# A nanobody against an HTH cro/C1-type protein: shape and charge on a helical surface

A surface that mixes greasy and charged side chains poses a chemical problem. Nonpolar groups gain from being buried, while charges pay for leaving water unless they find a partner. The mostly helical site on this HTH cro/C1-type domain-containing protein from Enterobacteriaceae is such a mixture.

The target sequence: MTGYELRLWRKGMNWSSDRAAEELGVSLRTWKVYEKSEKVTRVVELATITLSLAAALPYFEHRKTSKERIVNRIQTLTGSAGLRGRQ

The starting nanobody: QVQLQESGGGLVQPGGSLRLSCAASGSNIALFSMGWYRQAPGKQREQVATIDIFDGTRYADSVKGRFTISRDNAKNTVYLQMNSLKPEDTAVYYCNANADTDDDDDPDSWGQGTQVTVSS

Every structure and change in binding described here is computed, and none is measured. Numbering runs sequentially along each chain, without an antibody numbering scheme. Each round mutates the best binder so far, called the parent sequence, and is compared with it. CDR1, CDR2 and CDR3 are the binder's variable loops.

## CDR2 and its neighbours

How would alanine 30 to asparagine, phenylalanine 54 to glutamine and glycine 56 to aspartate change the binder's engagement with the target?

They leave predicted engagement about the same, so the parent sequence stays. In CDR1, Asn30 settles against the target's Thr76, which alanine only grazes. In CDR2, Gln54 gives up the target's Ala55 but keeps Ala56, Tyr59 and a backbone hydrogen bond to Arg63. The binder's Asp56 forms a salt bridge with that arginine. Gains and losses may cancel.

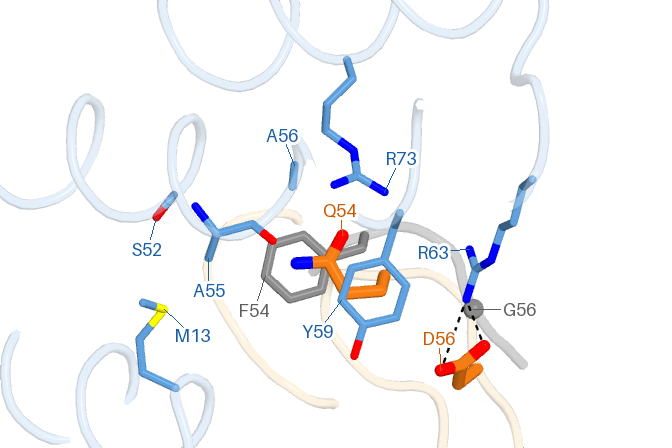
Phenylalanine 54 to glutamine and glycine 56 to aspartate near the target's Tyr59 and Arg63, with old side chains gray, new ones orange and target residues blue. Throughout, dashed lines are the polar contacts of just the one model drawn; only those that persist from model to model count as bonds in the text.

Are isoleucine 53 to leucine, aspartate 100 to asparagine and aspartate 108 to glutamine tolerated without loss of affinity?

Yes, and predicted affinity even improves, so all three are carried forward. Leu53 lies against the target's Gly12, where isoleucine meets Met13, and keeps the backbone hydrogen bond to Arg73. CDR3 positions 100 and 108 have no lasting contact before or after. Leucine's shape or the reduced negative charge could be responsible.

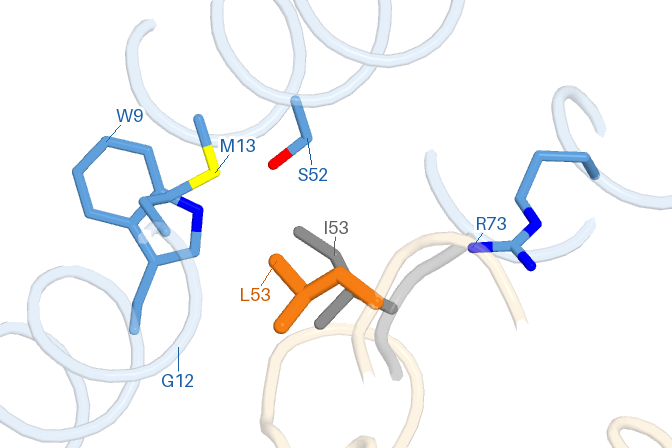
Isoleucine 53 to leucine beside the target's Gly12, Met13 and Arg73.

Gain, loss or no change from phenylalanine 32 to tryptophan, serine 33 to arginine, leucine 53 to phenylalanine and phenylalanine 54 to tryptophan?

A predicted loss. Trp32 keeps the target's Glu5, Leu8 and Trp9 and adds a hydrogen bond to the Glu5 backbone, while Arg33 reaches Gly12. Phe53 trades Gly12 for Ser52, Ala56 and Leu77, and Trp54 loses Ala55 and the bond to Arg63. The binder's Asn28 and Leu31 also lose packing, suggesting that the combined bulk displaces the loops.

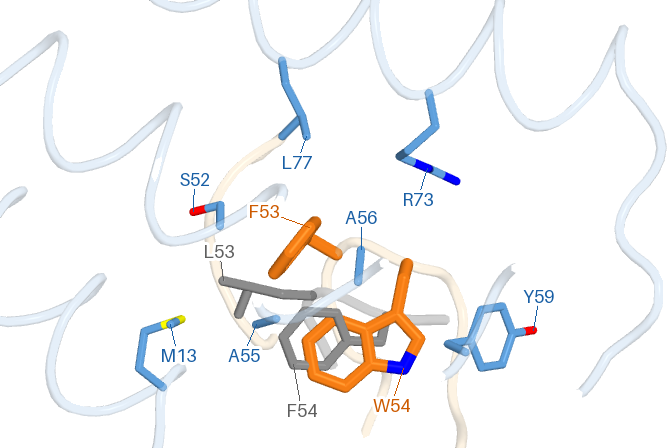
Leucine 53 to phenylalanine and phenylalanine 54 to tryptophan near the target's Ser52, Ala56, Tyr59 and Leu77.

## CDR1 and the surrounding loops

What is the verdict on phenylalanine 32 to arginine, phenylalanine 54 to leucine and aspartate 102 to glutamine: a help, a hindrance, or neither?

A severe hindrance to predicted binding, with no reliable placement of the binder. In the parent sequence, Phe32 rests on the target's Glu5, Leu8 and Trp9, Phe54 covers Ala55, Ala56 and Tyr59, and Asp102 pairs with Arg10 and Lys11. Putting a charge on a largely nonpolar patch while removing salt bridges is plausibly costly, but blame cannot be assigned.

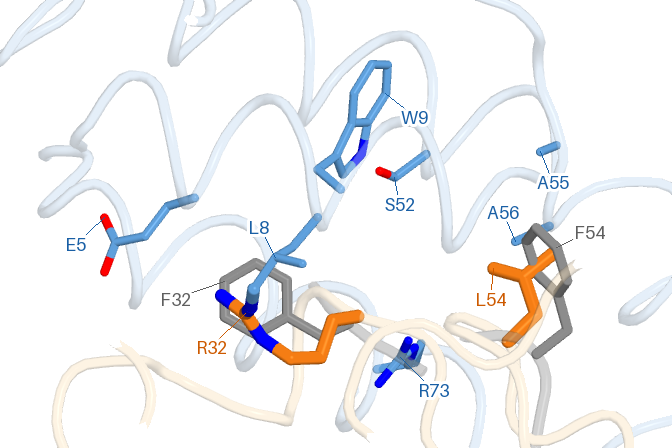
Phenylalanine 54 to leucine and phenylalanine 32 to arginine, with the target's Leu8, Trp9, Ala55 and Ala56.

Is the variant with serine 27 to proline, leucine 31 to arginine and phenylalanine 32 to glutamine predicted to bind more strongly?

No, it appears to bind far more weakly. Proline loses serine's hydrogen bond to the target's Glu5. Arg31 leaves Trp9 to pair with Glu45 and lie against Ile49 and Ser80. Gln32 still touches Leu8, but exchanges its packing on Glu5 and Trp9 for hydrogen bonds to their backbone. The new polar contacts seem a poor return for the nonpolar cover surrendered.

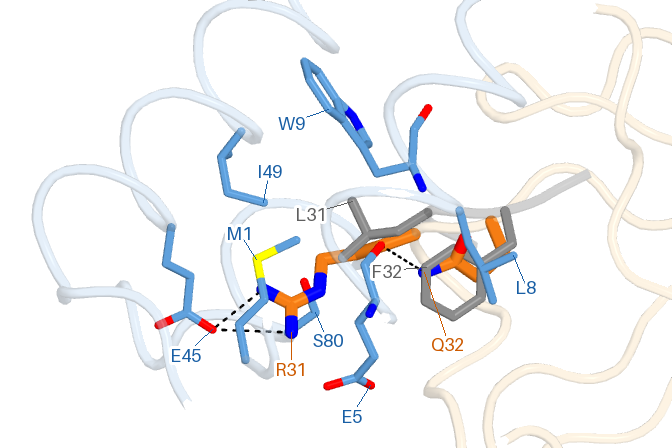
Leucine 31 to arginine and phenylalanine 32 to glutamine near the target's Glu5, Leu8, Trp9 and Glu45.

Leucine 31 to phenylalanine with glycine 56 to valine: good idea or bad idea for binding?

Good idea: predicted affinity rises, and both join the parent sequence. Where leucine packs only on the target's Trp9, Phe31 also reaches Met1, Thr48, Ile49 and Leu77, apparently filling a hydrophobic pocket. Val56 rests on Tyr59, whereas glycine merely brushes Arg63. The binder's Asp103 also gains a salt bridge to Arg7, so the credit cannot be divided.

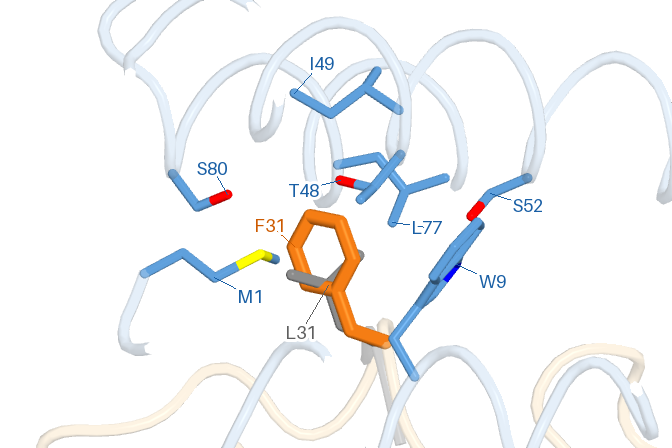
Leucine 31 to phenylalanine among the target's Met1, Trp9, Thr48, Ile49 and Leu77.

How would asparagine 28 to glycine, phenylalanine 32 to aspartate and aspartate 105 to tyrosine change engagement?

They weaken predicted engagement sharply, and the modelled position becomes uncertain. In the parent sequence, Asn28 hydrogen-bonds to the target's Ser80 and the Thr76 backbone, Phe32 packs on Glu5 and Leu8, and Asp105 pairs with Arg7. Glycine and tyrosine cannot reproduce those side-chain interactions, and Asp32 would probably be repelled by Glu5.

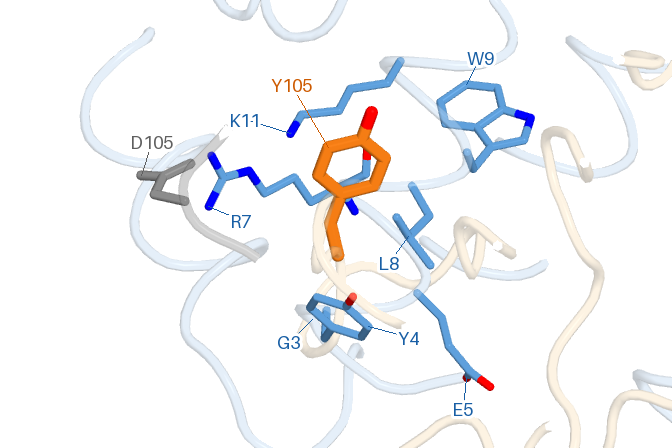
Aspartate 105 to tyrosine near the target's Tyr4, Arg7 and Lys11, with the variant superimposed on the parent's pose.

## CDR3 and the other loops along the first helix

Are alanine 97 to serine and serine 109 to threonine tolerated without loss of affinity?

No, predicted affinity falls steeply. Ser97 skims the target's Tyr4 and Leu8, where alanine skims Leu8, and Thr109 loses serine's faint touch on Tyr4. These local contacts do not explain so large an effect. Farther off, the binder's Asn28 lets go of Ser80 and Phe54 loses its bond to Arg63, which may reflect a shift of the whole binder.

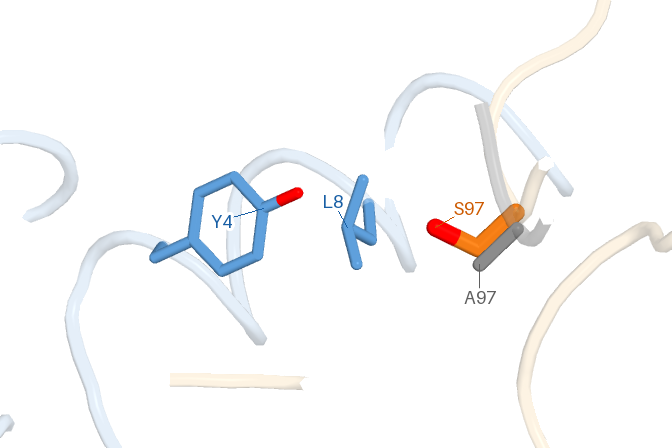
Alanine 97 to serine beside the target's Tyr4 and Leu8.

Gain, loss or no change from asparagine 28 to aspartate, phenylalanine 31 to aspartate, phenylalanine 32 to tryptophan and aspartate 103 to isoleucine?

A large predicted loss, with no dependable bound arrangement. Asp31 would put a charge in the hydrophobic pocket, and Trp32 adds bulk over the target's Glu5 and Leu8. Asp28 lacks the amide donor available for bonding near Thr76 and Ser80, while Ile103 cannot keep the salt bridge to Arg7. Any of these could contribute.

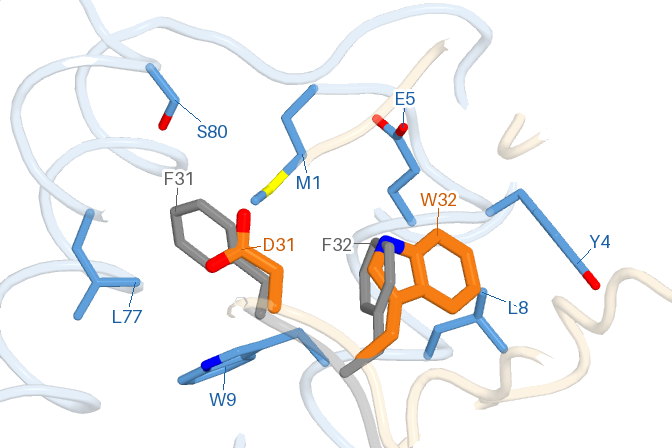
Phenylalanine 31 to aspartate and phenylalanine 32 to tryptophan near the target's Leu8, Trp9 and Leu77, overlaid on the parent's pose.

Are glycine 26 to alanine, phenylalanine 54 to asparagine, asparagine 98 to aspartate and threonine 101 to arginine a help, a hindrance, or neither?

A help to predicted binding, and all four enter the parent sequence. Asp98 packs on the target's Leu8 and forms a salt bridge with Lys11, both of which asparagine only grazes. The binder's Asp104 now pairs with Arg7 and Lys11, as Asp103 and Asp106 give up salt bridges to them. Asn54 sheds the target's Met13, Ala55 and Ala56 but keeps Tyr59 and the backbone bond to Arg63. Ala26 loses a faint touch on Glu5, and Arg101, like threonine, hardly meets Lys11. Better-placed CDR3 charges are a plausible cause, though no mutation is isolated.

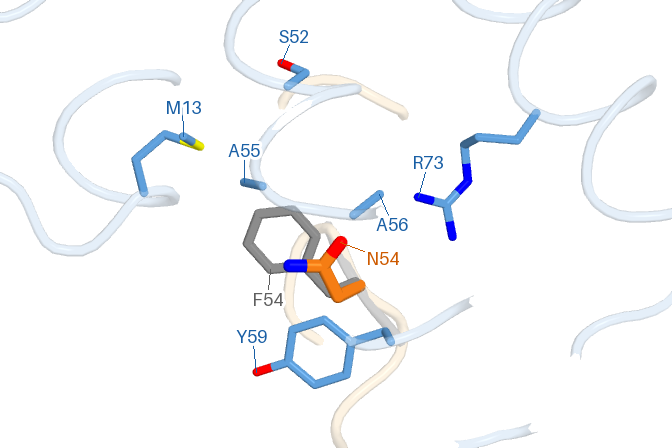
Phenylalanine 54 to asparagine near the target's Met13, Ala55, Ala56 and Tyr59.

Is the variant with leucine 53 to threonine, aspartate 98 to asparagine, arginine 101 to threonine and glutamine 108 to aspartate predicted to bind more strongly?

No, it appears weaker. Thr53 keeps the backbone bond to the target's Arg73 but loses leucine's packing, which in this parent covers Gly12 and Met13. Neutral Asn98 gives up Leu8 and the Lys11 salt bridge, and the binder's Asp104 loses its pairings too. Thr101 has no stable contact, and Asp108 packs on Tyr4 in place of a backbone hydrogen bond. Both packing and charge pairing probably suffer.

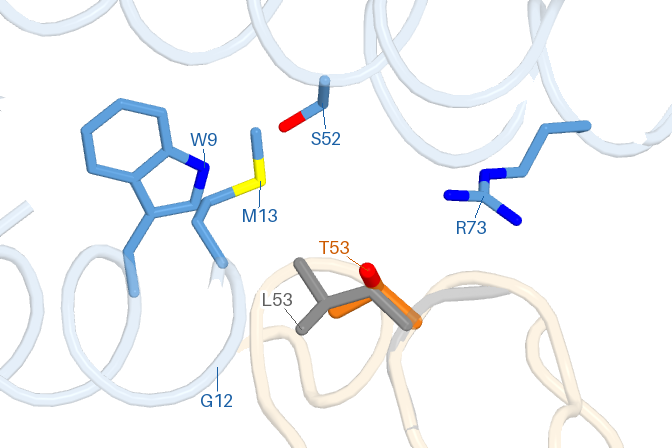
Leucine 53 to threonine beside the target's Gly12, Met13 and Arg73.

Alanine 26 to glycine, leucine 53 to threonine, arginine 101 to threonine and glutamine 108 to aspartate: good idea or bad idea?

Bad idea: predicted binding drops a long way. Thr53 again leaves the target's Gly12 and Met13, and Asp108 has no hold on Tyr4. Gly26 and Thr101 make only glancing contacts. The binder's Asn28 loses its bond to Ser80, and Asp104 its bridge to Arg7. Asp98 is present this time, so keeping it is not enough to offset these mutations.

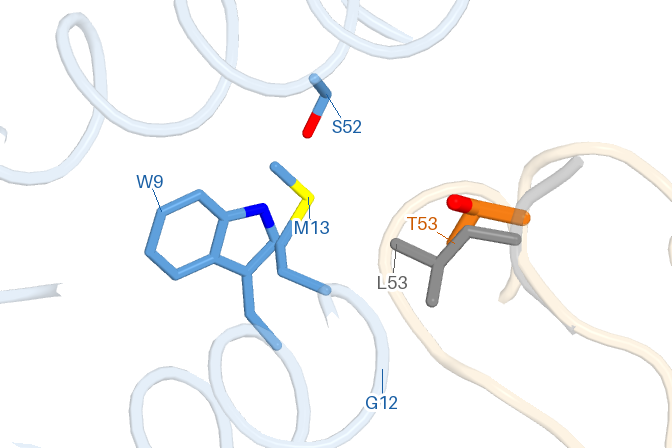
Leucine 53 to threonine with the target's Trp9, Gly12, Met13 and Ser52.

## Around the target's Trp9, Met13 and Leu77

How would phenylalanine 31 to tryptophan, phenylalanine 32 to leucine and aspartate 106 to serine change engagement?

They greatly weaken predicted engagement. Trp31 keeps the target's Met1 but abandons Trp9, Thr48, Ile49 and Leu77 for Glu45 and Ser80, as though too large for the pocket. It hydrogen-bonds to Ser80, while the binder's Asn28 loses that residue and Thr76. Leu32 retains only Leu8, and Ser106 loses aspartate's packing and backbone bond on Tyr4.

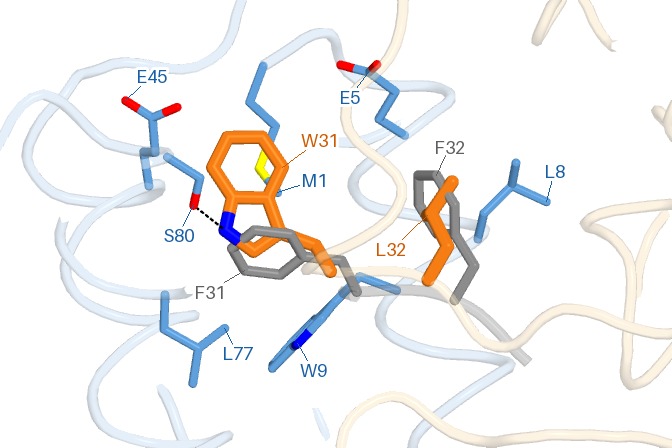
Phenylalanine 31 to tryptophan and phenylalanine 32 to leucine near the target's Met1, Leu8, Glu45 and Ser80.

Are alanine 30 to isoleucine, leucine 53 to tyrosine, asparagine 54 to tyrosine and alanine 97 to glutamine tolerated?

No, much predicted affinity is lost, although each new side chain adds contacts. Ile30 packs on the target's Thr76, and Gln97 on Tyr4 and Leu8. Tyr53 leaves Gly12 and extends to Ser52, Ala56 and Arg73. Tyr54 gains Met13 and Ala55 but loses the bond to Arg63. Meanwhile the binder's Asn28 loses its hydrogen bonds and Phe31 slips off Met1. The added bulk may pull CDR1 out of position.

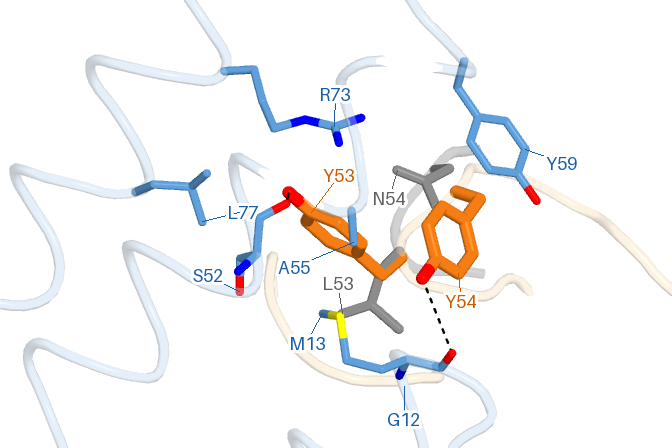
Leucine 53 to tyrosine and asparagine 54 to tyrosine near the target's Met13, Ser52, Ala55 and Tyr59.

Gain, loss or no change from alanine 26 to glycine, asparagine 54 to phenylalanine, arginine 101 to serine and aspartate 104 to proline?

A predicted loss. Phe54 recovers the target's Met13, Ala55 and Ala56, and Gly26 and Ser101 hardly touch the target. Pro104 cannot pair with Arg7 or Lys11, and the binder's Asp106 and Gln108 lose their backbone bonds to Tyr4. The disturbance of CDR3 seems to outweigh any benefit from the restored ring.

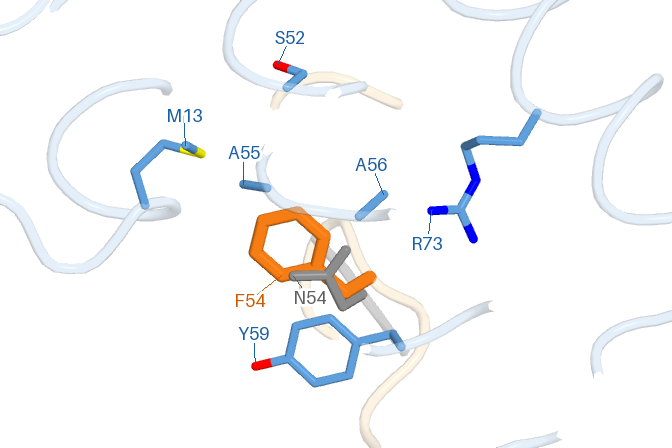
Asparagine 54 to phenylalanine beside the target's Met13, Ala55, Ala56 and Tyr59.

What is the verdict on phenylalanine 31 to leucine, valine 56 to glycine and arginine 101 to threonine?

A hindrance to predicted binding. Leu31 holds the target's Trp9 and Leu77 but falls short of Met1, Thr48 and Ile49. Gly56 gives up Tyr59, and Thr101 loses a marginal touch on Lys11. This fits a benefit from the Phe31 and Val56 pair, though the mutation at 101 clouds the comparison.

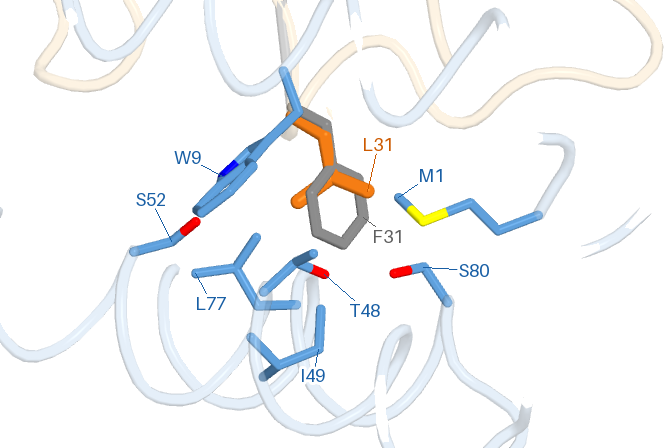
Phenylalanine 31 to leucine among the target's Met1, Trp9, Thr48, Ile49 and Leu77.

Is the variant with alanine 30, phenylalanine 31, arginine 101 and glutamine 108 each changed to leucine predicted to bind more strongly?

No, it appears much weaker. Leu30 gains packing on the target's Thr76, but Leu31 again reaches only Trp9 and Leu77. Leu101 finds no steady partner, and Leu108 loses the backbone bond to Tyr4. The binder's Asp98 also separates from Lys11, and Asp104 from Arg7. Extra hydrophobicity seems of little use where it has nothing to fill.

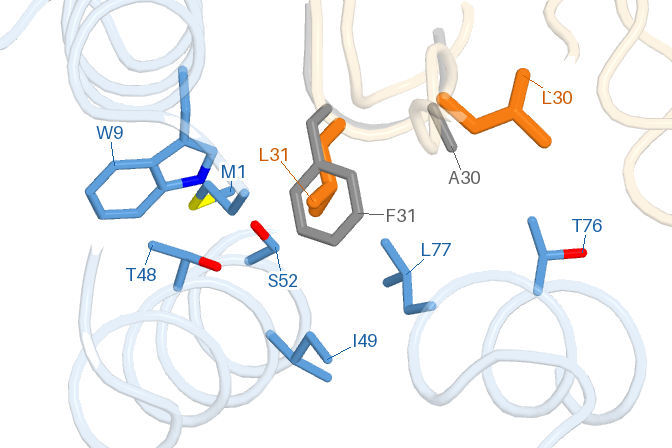
Phenylalanine 31 to leucine and alanine 30 to leucine near the target's Trp9, Thr76 and Leu77.

Serine 27 to glutamate, leucine 53 to serine, arginine 101 to asparagine and aspartate 104 to asparagine: good idea or bad idea?

Bad idea: predicted binding drops heavily. Glu27 replaces a hydrogen bond to the target's Glu5 with a likely repulsion. Ser53 bonds to the Gly12 backbone but loses leucine's packing there and on Met13. Asn104 forfeits the salt bridges to Arg7 and Lys11, and Asn101 has no lasting contact. The binder's Asn28 again loses its bond to Ser80.

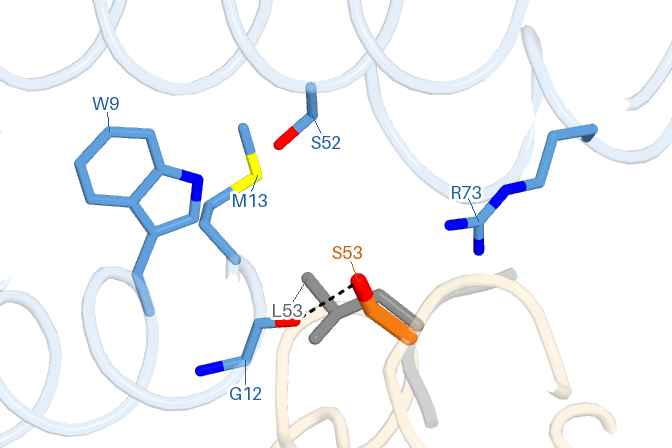
Leucine 53 to serine beside the target's Gly12, Met13 and Arg73.

## The whole interface

The best design comes from the tenth round and is predicted to bind far better than the start, with a confidently modelled interface. It carries Ala26, Phe31, Leu53, Asn54, Val56, Asp98, Asn100, Arg101 and Gln108.

Its sequence: QVQLQESGGGLVQPGGSLRLSCAASASNIAFFSMGWYRQAPGKQREQVATIDLNDVTRYADSVKGRFTISRDNAKNTVYLQMNSLKPEDTAVYYCNADANRDDDDDPQSWGQGTQVTVSS

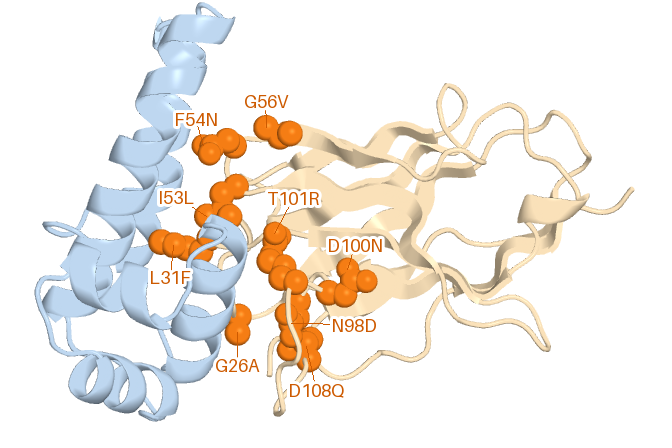
The final complex, with the target pale blue, the binder pale orange and side chains that differ from the start as orange spheres.

Because the mutations come in groups, the preferences at single positions are inferences.

In CDR1, the predictions favor phenylalanine at 31, in the pocket formed by the target's Met1, Trp9, Thr48, Ile49 and Leu77, and at 32, over Glu5 and Leu8. Every variant that replaces either phenylalanine fares worse. They also favor neutral hydrogen-bonding side chains nearby: Ser27 for the target's Glu5, and Asn28 for Thr76 and Ser80.

In CDR2, they favor a medium-sized nonpolar leucine at 53, against the target's Gly12 and Met13, and valine at 56, against Tyr59. Position 54 needs no ring, since asparagine keeps Tyr59 and the backbone bond to Arg63.

In CDR3, they favor aspartates at 98 and 104, facing the target's Arg7 and Lys11, with the backbone of residues 106 to 108 bonded to Tyr4. Arg101 is prudent to keep: variants without it fall short of the final design, though its contacts do not explain why and all carry other mutations.

The predictions disfavor charge or tryptophan at binder positions 31 and 32, aromatic or small polar residues at 53, acids beside the target's Glu5, and new contacts bought at the expense of Asn28's hydrogen bonds.